The target is Gsl0182, a protein from Gloeobacter, and the sequence used here may be just one domain of it. The binder is a 118-residue nanobody.

Target sequence: MQRIDVEFYGQEGHPMLAAQTQPKLFVTECGVVLFTYLGLTKFKDDLYDAWQTAVELMDGQTVHGTVVRPPGVLPDLECADDLAQQLWEEDRAA

Starting nanobody: QVQLVESGGGLVQAGGSLRLSCVVSGSTFSTSTYGWYRQAPGKQRELVAAIFSEGWTDYVDSVKGRFTISKDNAKKTVYLQMNSLKPEDTADYFCNLLIKGPHGSEVWGQGTQVTVSS

This is the structural model for those sequences.
């Protein structure tokens, strides 16, 4: 899972079922993570599924971002946990 | 212990409105994240709307512009205002509380039924 800044210049059809594109909310040790599907995007010459992220950290701060995943690979608890932990560690270092 | 009690469901005509309430007891209400979920017969439960402790919100695409999640910290209540209801919105609606921490957990209410007739 990669955090990126995403610009949409075009979107090719990728047949995902509606249940696969639903927003996903996870509670993790380091925060609450919401994934919201944005669509297909081109990143480093390959196609990815882009997901908007909102992470409420343990101190109540909300961090917004965008991640990409291989097409059809849905966010799960493990990727939410990794993201929240990474952001929490960055917040503490600041 | 934390308890969630939903109310406000019922039978409504298509195009109508309902406001669901979720009263929360036994928690630090203002520092928690809440979600409204729904589940129609034979379908998987889906997230409808979420509200973070600082008030940030988001929605599933099918309800954007029609539904609004909000909260009242003084009343320890989370709301789902549902406007322009469609038969496809028929489901059991559940309030969900997300507890952050080393053993993060979820608390669910009992649900409230919404039926939208054409």
């Amino acid at each position: 899972m990669q955090r990126i800044d995403v610009e949409f210049y075009g979107q090719e059809g990728h047949p995902m079922l509606a249940a696969q594109t639903q927003p996903k909310l996870f509670v993790t040790e380091c925060g609450v993570v919401l994934f919201t599907y944005l669509g297909l995007t081109k990143f480093k010459d390959d196609l990815y599924d882009a997901w908007q992220t909102a992470v409420e950290l343990m101190d109540g701060q909300t961090v917004h971002g965008t991640v990409v995943r291989p097409p059809g690979v849905l966010p799960d608890l493990e990727c939410a946990d990794d993201l929240a932990q990474q952001l929490w560690e960055e917040d503490r270092a600041a | 212990q934390v308890q969630l009690v939903e109310s406000g469901g019922g039978l409504v005509q298509a195009g109508g409105s309902l406001r669901l309430s979720c009263v929360v007891s036994g928690s630090t209400f203002s520092t928690s994240t809440y979600g409204w979920y729904r589940q129609a017969p034979g379908k998987q439960r889906e997230l409808v709307a979420a509200i973070f402790s600082e008030g940030w919100t988001d929605y599933v695409d099918s309800v954007k512009g029609r539904f609004t999640i909000s909260k009242d910290n003084a009343k320890k209540t989370v709301y789902l205002q549902m406007n322009s209801l469609k038969p496809e919105d028929t489901a059991d609606y559940f309030c969900n509380l997300l507890i952050k921490g080393p053993h993060g957990s979820e608390v669910w209410g009992q649900g409230t039924q919404v039926t939208v007739s054409s």

The site lies mostly on target strands, including L25, V27, V32, L34, T36, A54, E56, T62 and H64, with loop residues such as P23 and M58 alongside. Numbering is sequential along each chain, including the nanobody's.

Every structure and binding effect described here is computed, and none is measured. Each mutant is compared with the current lead, which at first is the starting nanobody.

## Mutant 1: I99T

What does I99T do in CDR3?

Prediction: Affinity falls steeply. The binder's I99 only grazes target V27, yet with threonine the model cannot place the nanobody reliably. So light a contact does not explain the loss. Isoleucine may help hold the loop in shape.

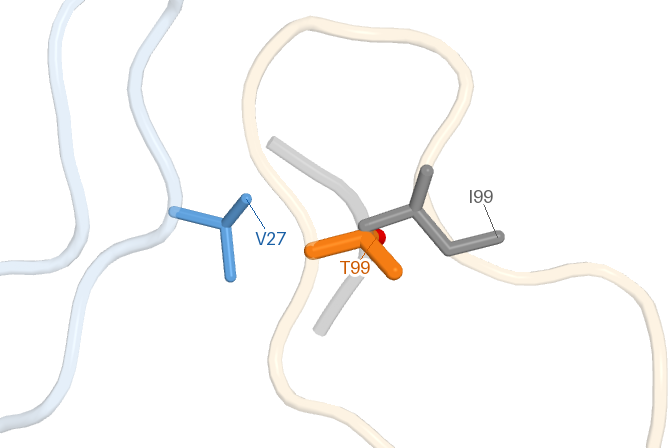
I99T is shown with target V27, with the old side chain gray, the new one orange and the target blue. Dashes in these pictures mark polar contacts in a single prediction; the text goes by what most predictions agree on, which may be fewer bonds.

## Mutant 2: F52I and W56Y

How does CDR2 respond to F52I with W56Y?

Prediction: The modelled interface deteriorates badly, leaving no dependable pose. In the lead, F52 lies against target V32, A54, E56 and T62, while W56 covers target L34, A54 and H64. Both replacements are smaller and may cover the strands less fully, though their effects cannot be separated.

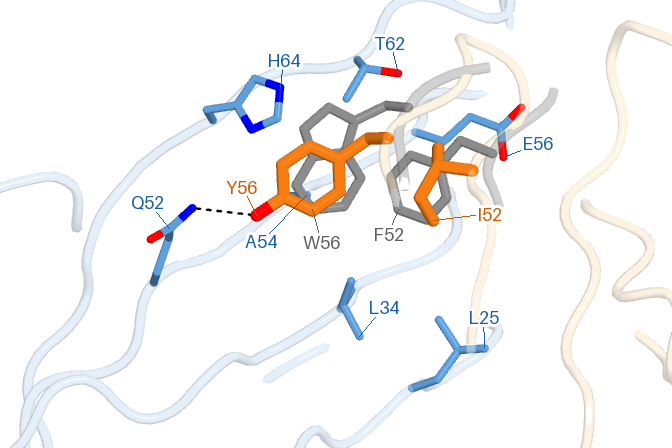
F52I and W56Y are shown with target residues including L34, A54, E56, T62 and H64.

## Mutant 3: S53G and S105R

What follows from S53G in CDR2 and S105R in CDR3?

Prediction: Affinity is much lower, and the binding position becomes uncertain. The binder's S53 hydrogen-bonds to target E56 through both backbone and side chain, whereas S105 merely brushes target V27. Glycine removes a bonding hydroxyl and arginine adds bulk and charge, so either could be responsible.

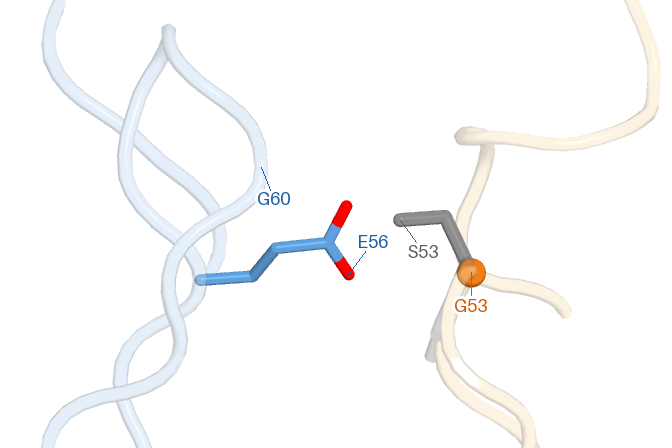
S53G is laid onto the earlier design's pose, with target E56 and G60.

## Mutant 4: W56Q and G104L

Where do W56Q and G104L take the design?

Prediction: The pair greatly weakens binding, and no reliable complex emerges. Glutamine lacks the broad ring that the binder's W56 lays over target L34, A54 and H64. G104 has little contact with target V27, but leucine there could also restrict how CDR3 bends.

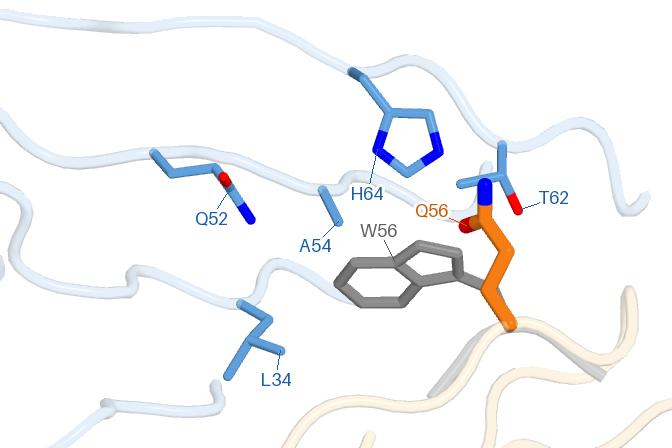
W56Q is laid onto the earlier design's pose, with target residues including L34, A54 and H64.

## Mutant 5: F52L and S105N

What happens with F52L and S105N?

Prediction: The effect is strongly negative, with no trustworthy placement. Leucine keeps binder position 52 hydrophobic but gives up the flat ring that meets target V32, A54, E56 and T62. Shape may matter here, although the accompanying swap near target V27 could contribute.

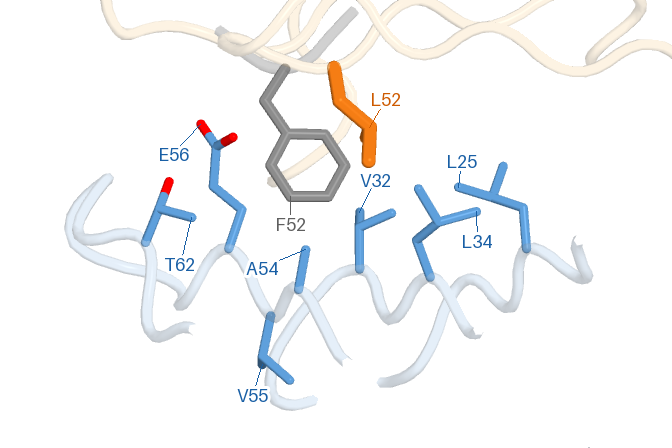
F52L is shown with target residues including V32, A54, E56 and T62.

## Mutant 6: F52G

And what of F52G alone?

Prediction: Affinity drops sharply, and the model finds no convincing pose. With only one swap, the loss belongs to binder position 52. Glycine probably leaves a gap over target V32, A54, E56 and T62, and it may loosen CDR2 as well.

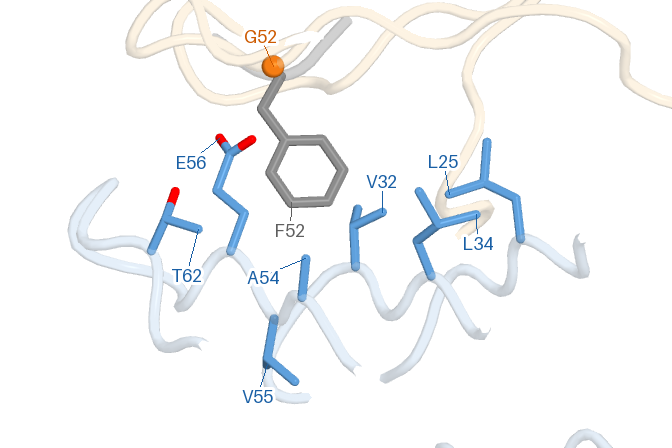
F52G is laid onto the earlier design's pose, with target residues including V32, A54, E56 and T62.

## Mutant 7: S53R and E106V

How does the nanobody fare with S53R and E106V?

Prediction: The modelled interface deteriorates severely and has no reliable arrangement. Arginine might seem a natural partner for target E56, but the binder's S53 bonds to it at close range, where a long side chain may not fit. E106, which only skims target V27, loses its charge at the same time, so the cause stays open.

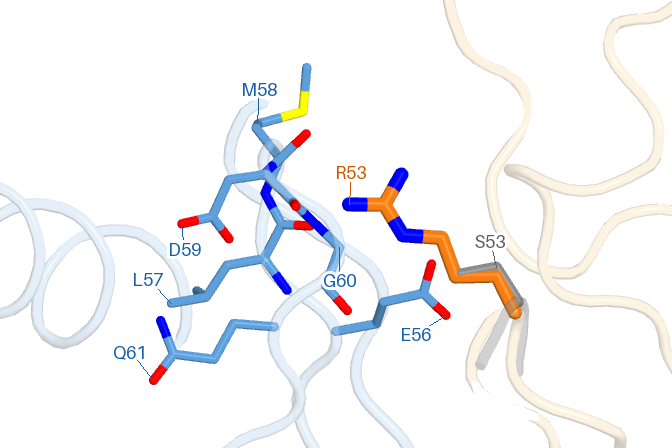
S53R is laid onto the earlier design's pose, with target residues including E56, M58 and G60.

## Mutant 8: F52M and D58A

What comes of F52M with D58A, both in CDR2?

Prediction: Affinity is far lower, and the pose is in doubt. Flexible methionine may be a poor substitute for the rigid ring over target V32, A54, E56 and T62. Alanine also shortens binder residue 58, which rests against target L34 in the lead.

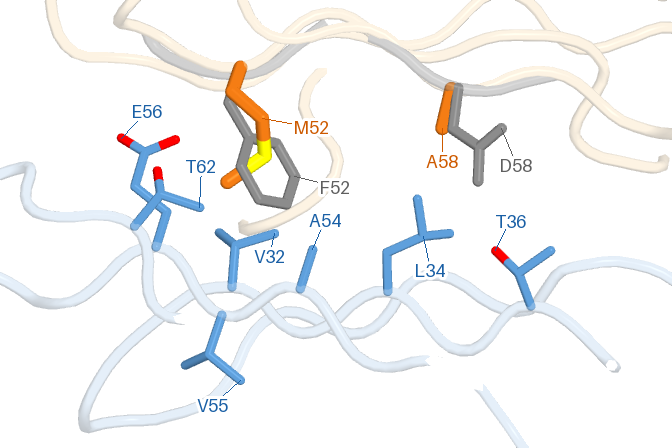
F52M and D58A are laid onto the earlier design's pose, with target residues including V32, L34, A54 and T62.

## Mutant 9: F52L and L98Y

What if F52L is paired with L98Y in CDR3?

Prediction: These swaps weaken binding heavily, leaving the nanobody without a credible position. The binder's L98 sits against target L25, V27 and V32, a nonpolar patch that suits leucine. Tyrosine may crowd it, but the F52 ring is also gone, so this says little about tyrosine itself.

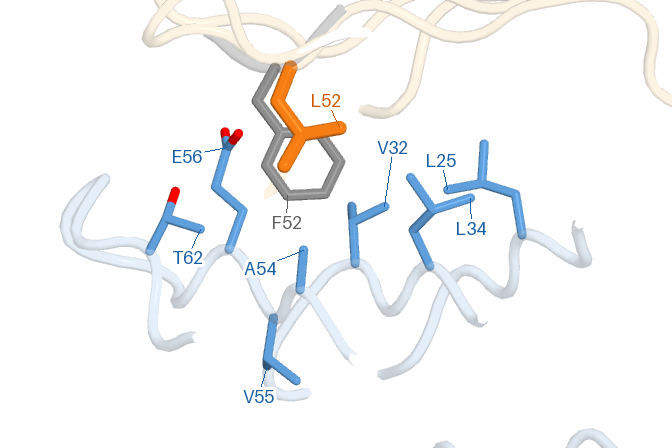
F52L is shown with target residues including L25, V32, A54 and T62.

## Mutant 10: Y34F and E54Q

What is the effect of Y34F in CDR1 and E54Q in CDR2?

Prediction: Affinity rises, and both swaps carry forward into the current lead. Binder residue 34 has no steady target contact before or after, and Q54 touches target G60 just as E54 does. The binder's K100 even loses its hydrogen bond to the backbone of target L57.

The contacts therefore do not explain the gain. Removing a negative charge near target E56 may ease repulsion, or phenylalanine may settle better within the nanobody, but neither swap is tested alone.

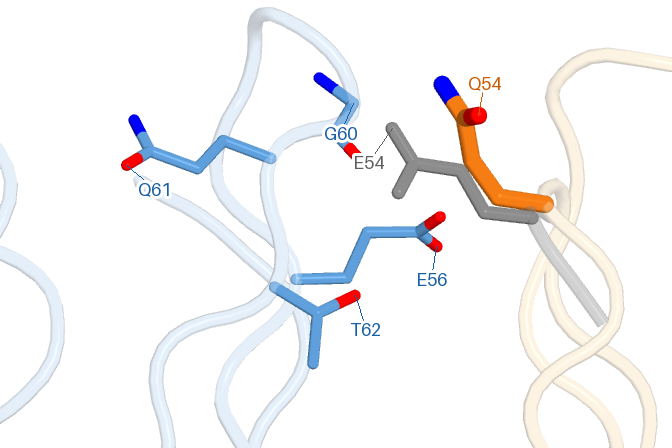
E54Q is shown with target E56, G60, Q61 and T62.

## Mutant 11: S53F

How does the current lead take S53F?

Prediction: The effect is large and negative, with no secure pose. Phenylalanine removes the hydroxyl that bonds to target E56, and its bulk may disturb the backbone bond too. Since glycine and arginine also appear in much weaker mutants, binder position 53 seems to need a small hydrogen-bonding side chain.

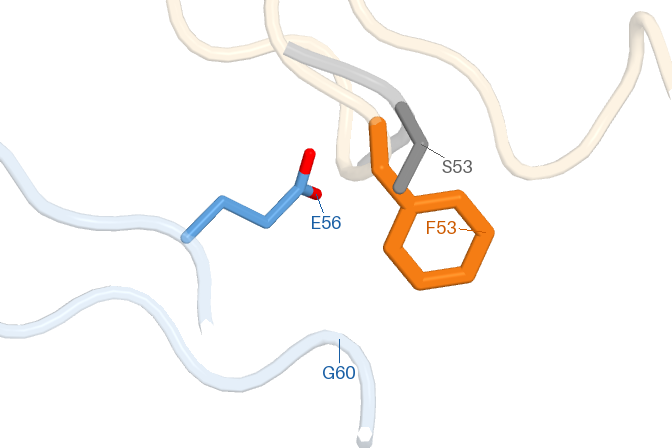
S53F is laid onto the earlier design's pose, with target E56 and G60.

## Mutant 12: Y59N and K100T

What do Y59N in CDR2 and K100T in CDR3 bring?

Prediction: Affinity falls a long way, and the complex cannot be modelled with confidence. The binder's K100 lies along target G31, V32 and M58 and forms a salt bridge with target E56. Threonine has neither that reach nor that charge. This is the likelier cause, though Y59, which has no steady target contact, could support the nanobody's own structure.

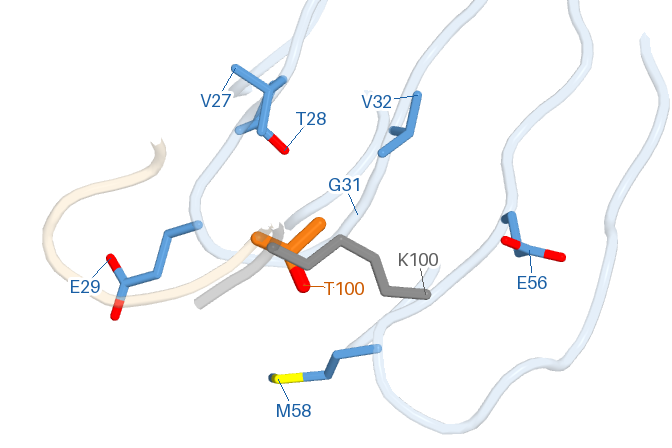
K100T is shown with target residues including G31, V32, E56 and M58.

## Mutant 13: D58F

What does D58F do in CDR2?

Prediction: The modelled interface improves, and this mutant becomes the current lead. In the previous lead, D58 touches target L34 and hydrogen-bonds to target T36. Phenylalanine gives up that bond but nestles against target P23, L34 and T36, while the binder's L47 loses contact with P23.

This largely nonpolar patch probably gains more from a ring than from a hydrogen bond, especially one that requires stripping water from a charged group.

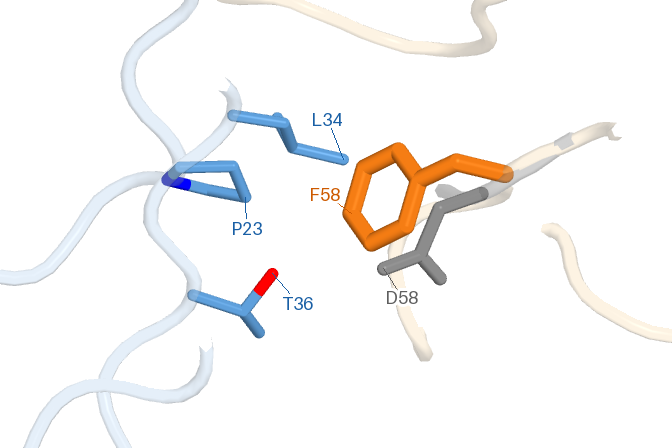
D58F is shown with target P23, L34 and T36.

## Mutant 14: W56F and F58L

How do W56F and F58L compare with the current lead?

Prediction: Affinity is lower, so the lead stays. The binder's F56 keeps target A54 and H64 but misses target L34, and its L58 keeps target P23 and L34 but misses T36. Elsewhere in the binder, F52 picks up target L34 and L47 loses target L25. The smaller side chains appear to cover less of the site, though neither can be singled out.

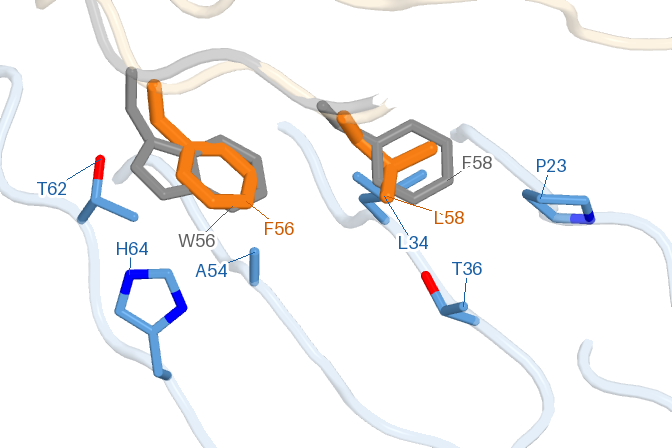
W56F and F58L are shown with target P23, L34, T36, A54, T62 and H64.

## Mutant 15: S53H and F58L

What changes when S53H accompanies F58L?

Prediction: The combination weakens binding drastically, and no dependable pose remains. Histidine can form hydrogen bonds, but it may be too large to copy serine's approach to target E56. The binder also loses its ring over target P23, L34 and T36. Because the previous mutant keeps a pose with F58L, suspicion falls more on S53H.

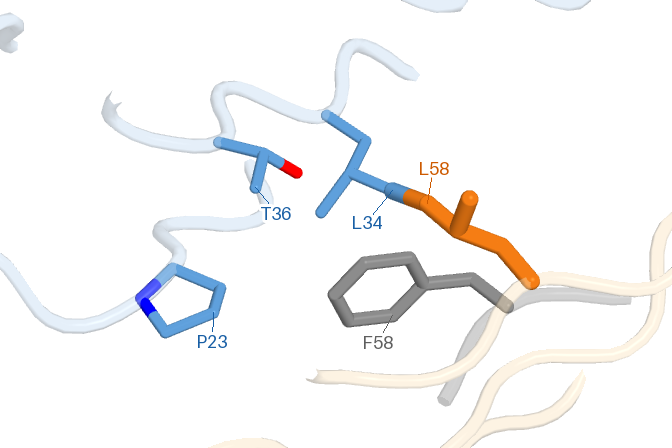
F58L is shown with target P23, L34 and T36.

## Mutant 16: F52L and F58P

What results from F52L with F58P?

Prediction: The modelled interface deteriorates greatly, and its placement is unreliable. In the current lead, F52 meets target A54, E56 and T62, and F58 meets target P23, L34 and T36. Both rings are lost, and proline may also distort the binder's backbone.

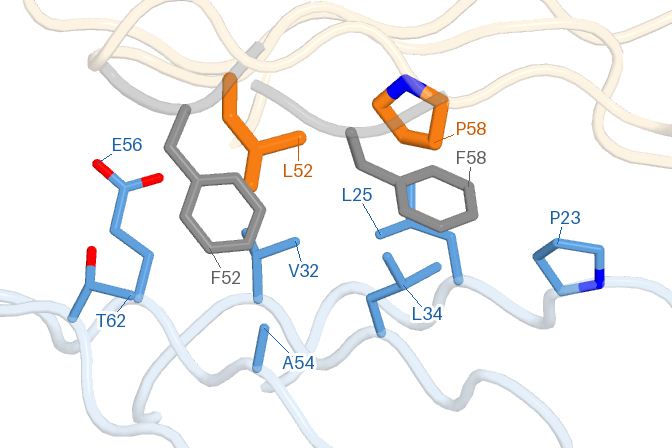
F52L and F58P are shown with target residues including P23, L34, A54, E56 and T62.

## Mutant 17: S105A

What does S105A do in CDR3?

Prediction: Affinity is essentially unchanged, and the lead stays. Alanine, like serine, only brushes target V27, so the hydroxyl seems dispensable. New hydrogen bonds join the binder's Q54 backbone to target E56 and its G101 backbone to that of target T28, without a clear predicted benefit.

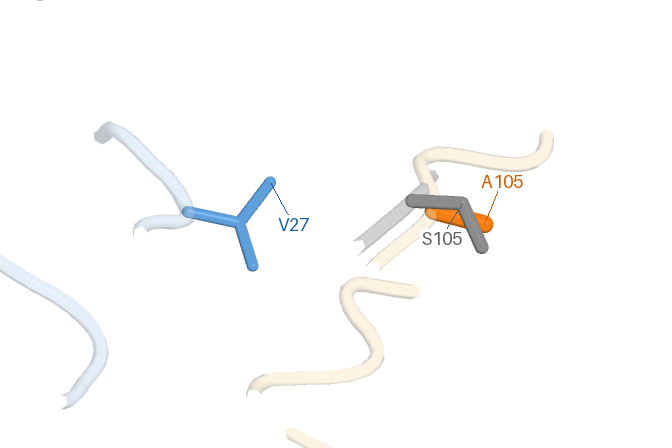
S105A is shown with target V27.

## What the target wants

The best design is mutant 13, carrying Y34F, E54Q and D58F. Its predicted affinity is far higher than that of the starting nanobody, and its interface is modelled with confidence.

Final sequence: QVQLVESGGGLVQAGGSLRLSCVVSGSTFSTSTFGWYRQAPGKQRELVAAIFSQGWTFYVDSVKGRFTISKDNAKKTVYLQMNSLKPEDTADYFCNLLIKGPHGSEVWGQGTQVTVSS

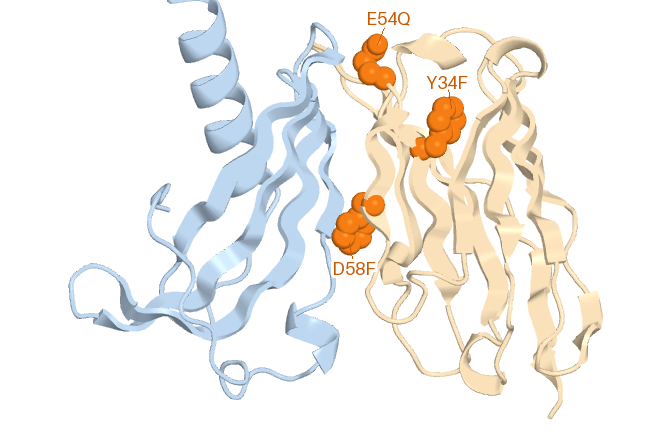
The final complex has the target in pale blue, the binder in pale orange and the side chains that differ from the start as orange spheres.

The predictions favor broad aromatic side chains in CDR2: F52 over target A54, E56 and T62, W56 over target L34, A54 and H64, and F58 over target P23, L34 and T36. The binder's L98 covers target L25, V27 and V32, with framework L47 and V60 adding nonpolar contacts.

Around target E56, they favor the binder's small hydrogen-bonding S53 and long, positive K100, joined by a hydrogen bond from T33, which is never varied. The binder's F34 and neutral Q54 are favored as a pair, while position 105 accepts serine or alanine.

The predictions argue against shrinking the aromatic residues, replacing S53, or removing the charge that faces target E56, although much of that evidence comes from paired swaps. They also argue for keeping the binder's I99, which matters despite hardly touching the target.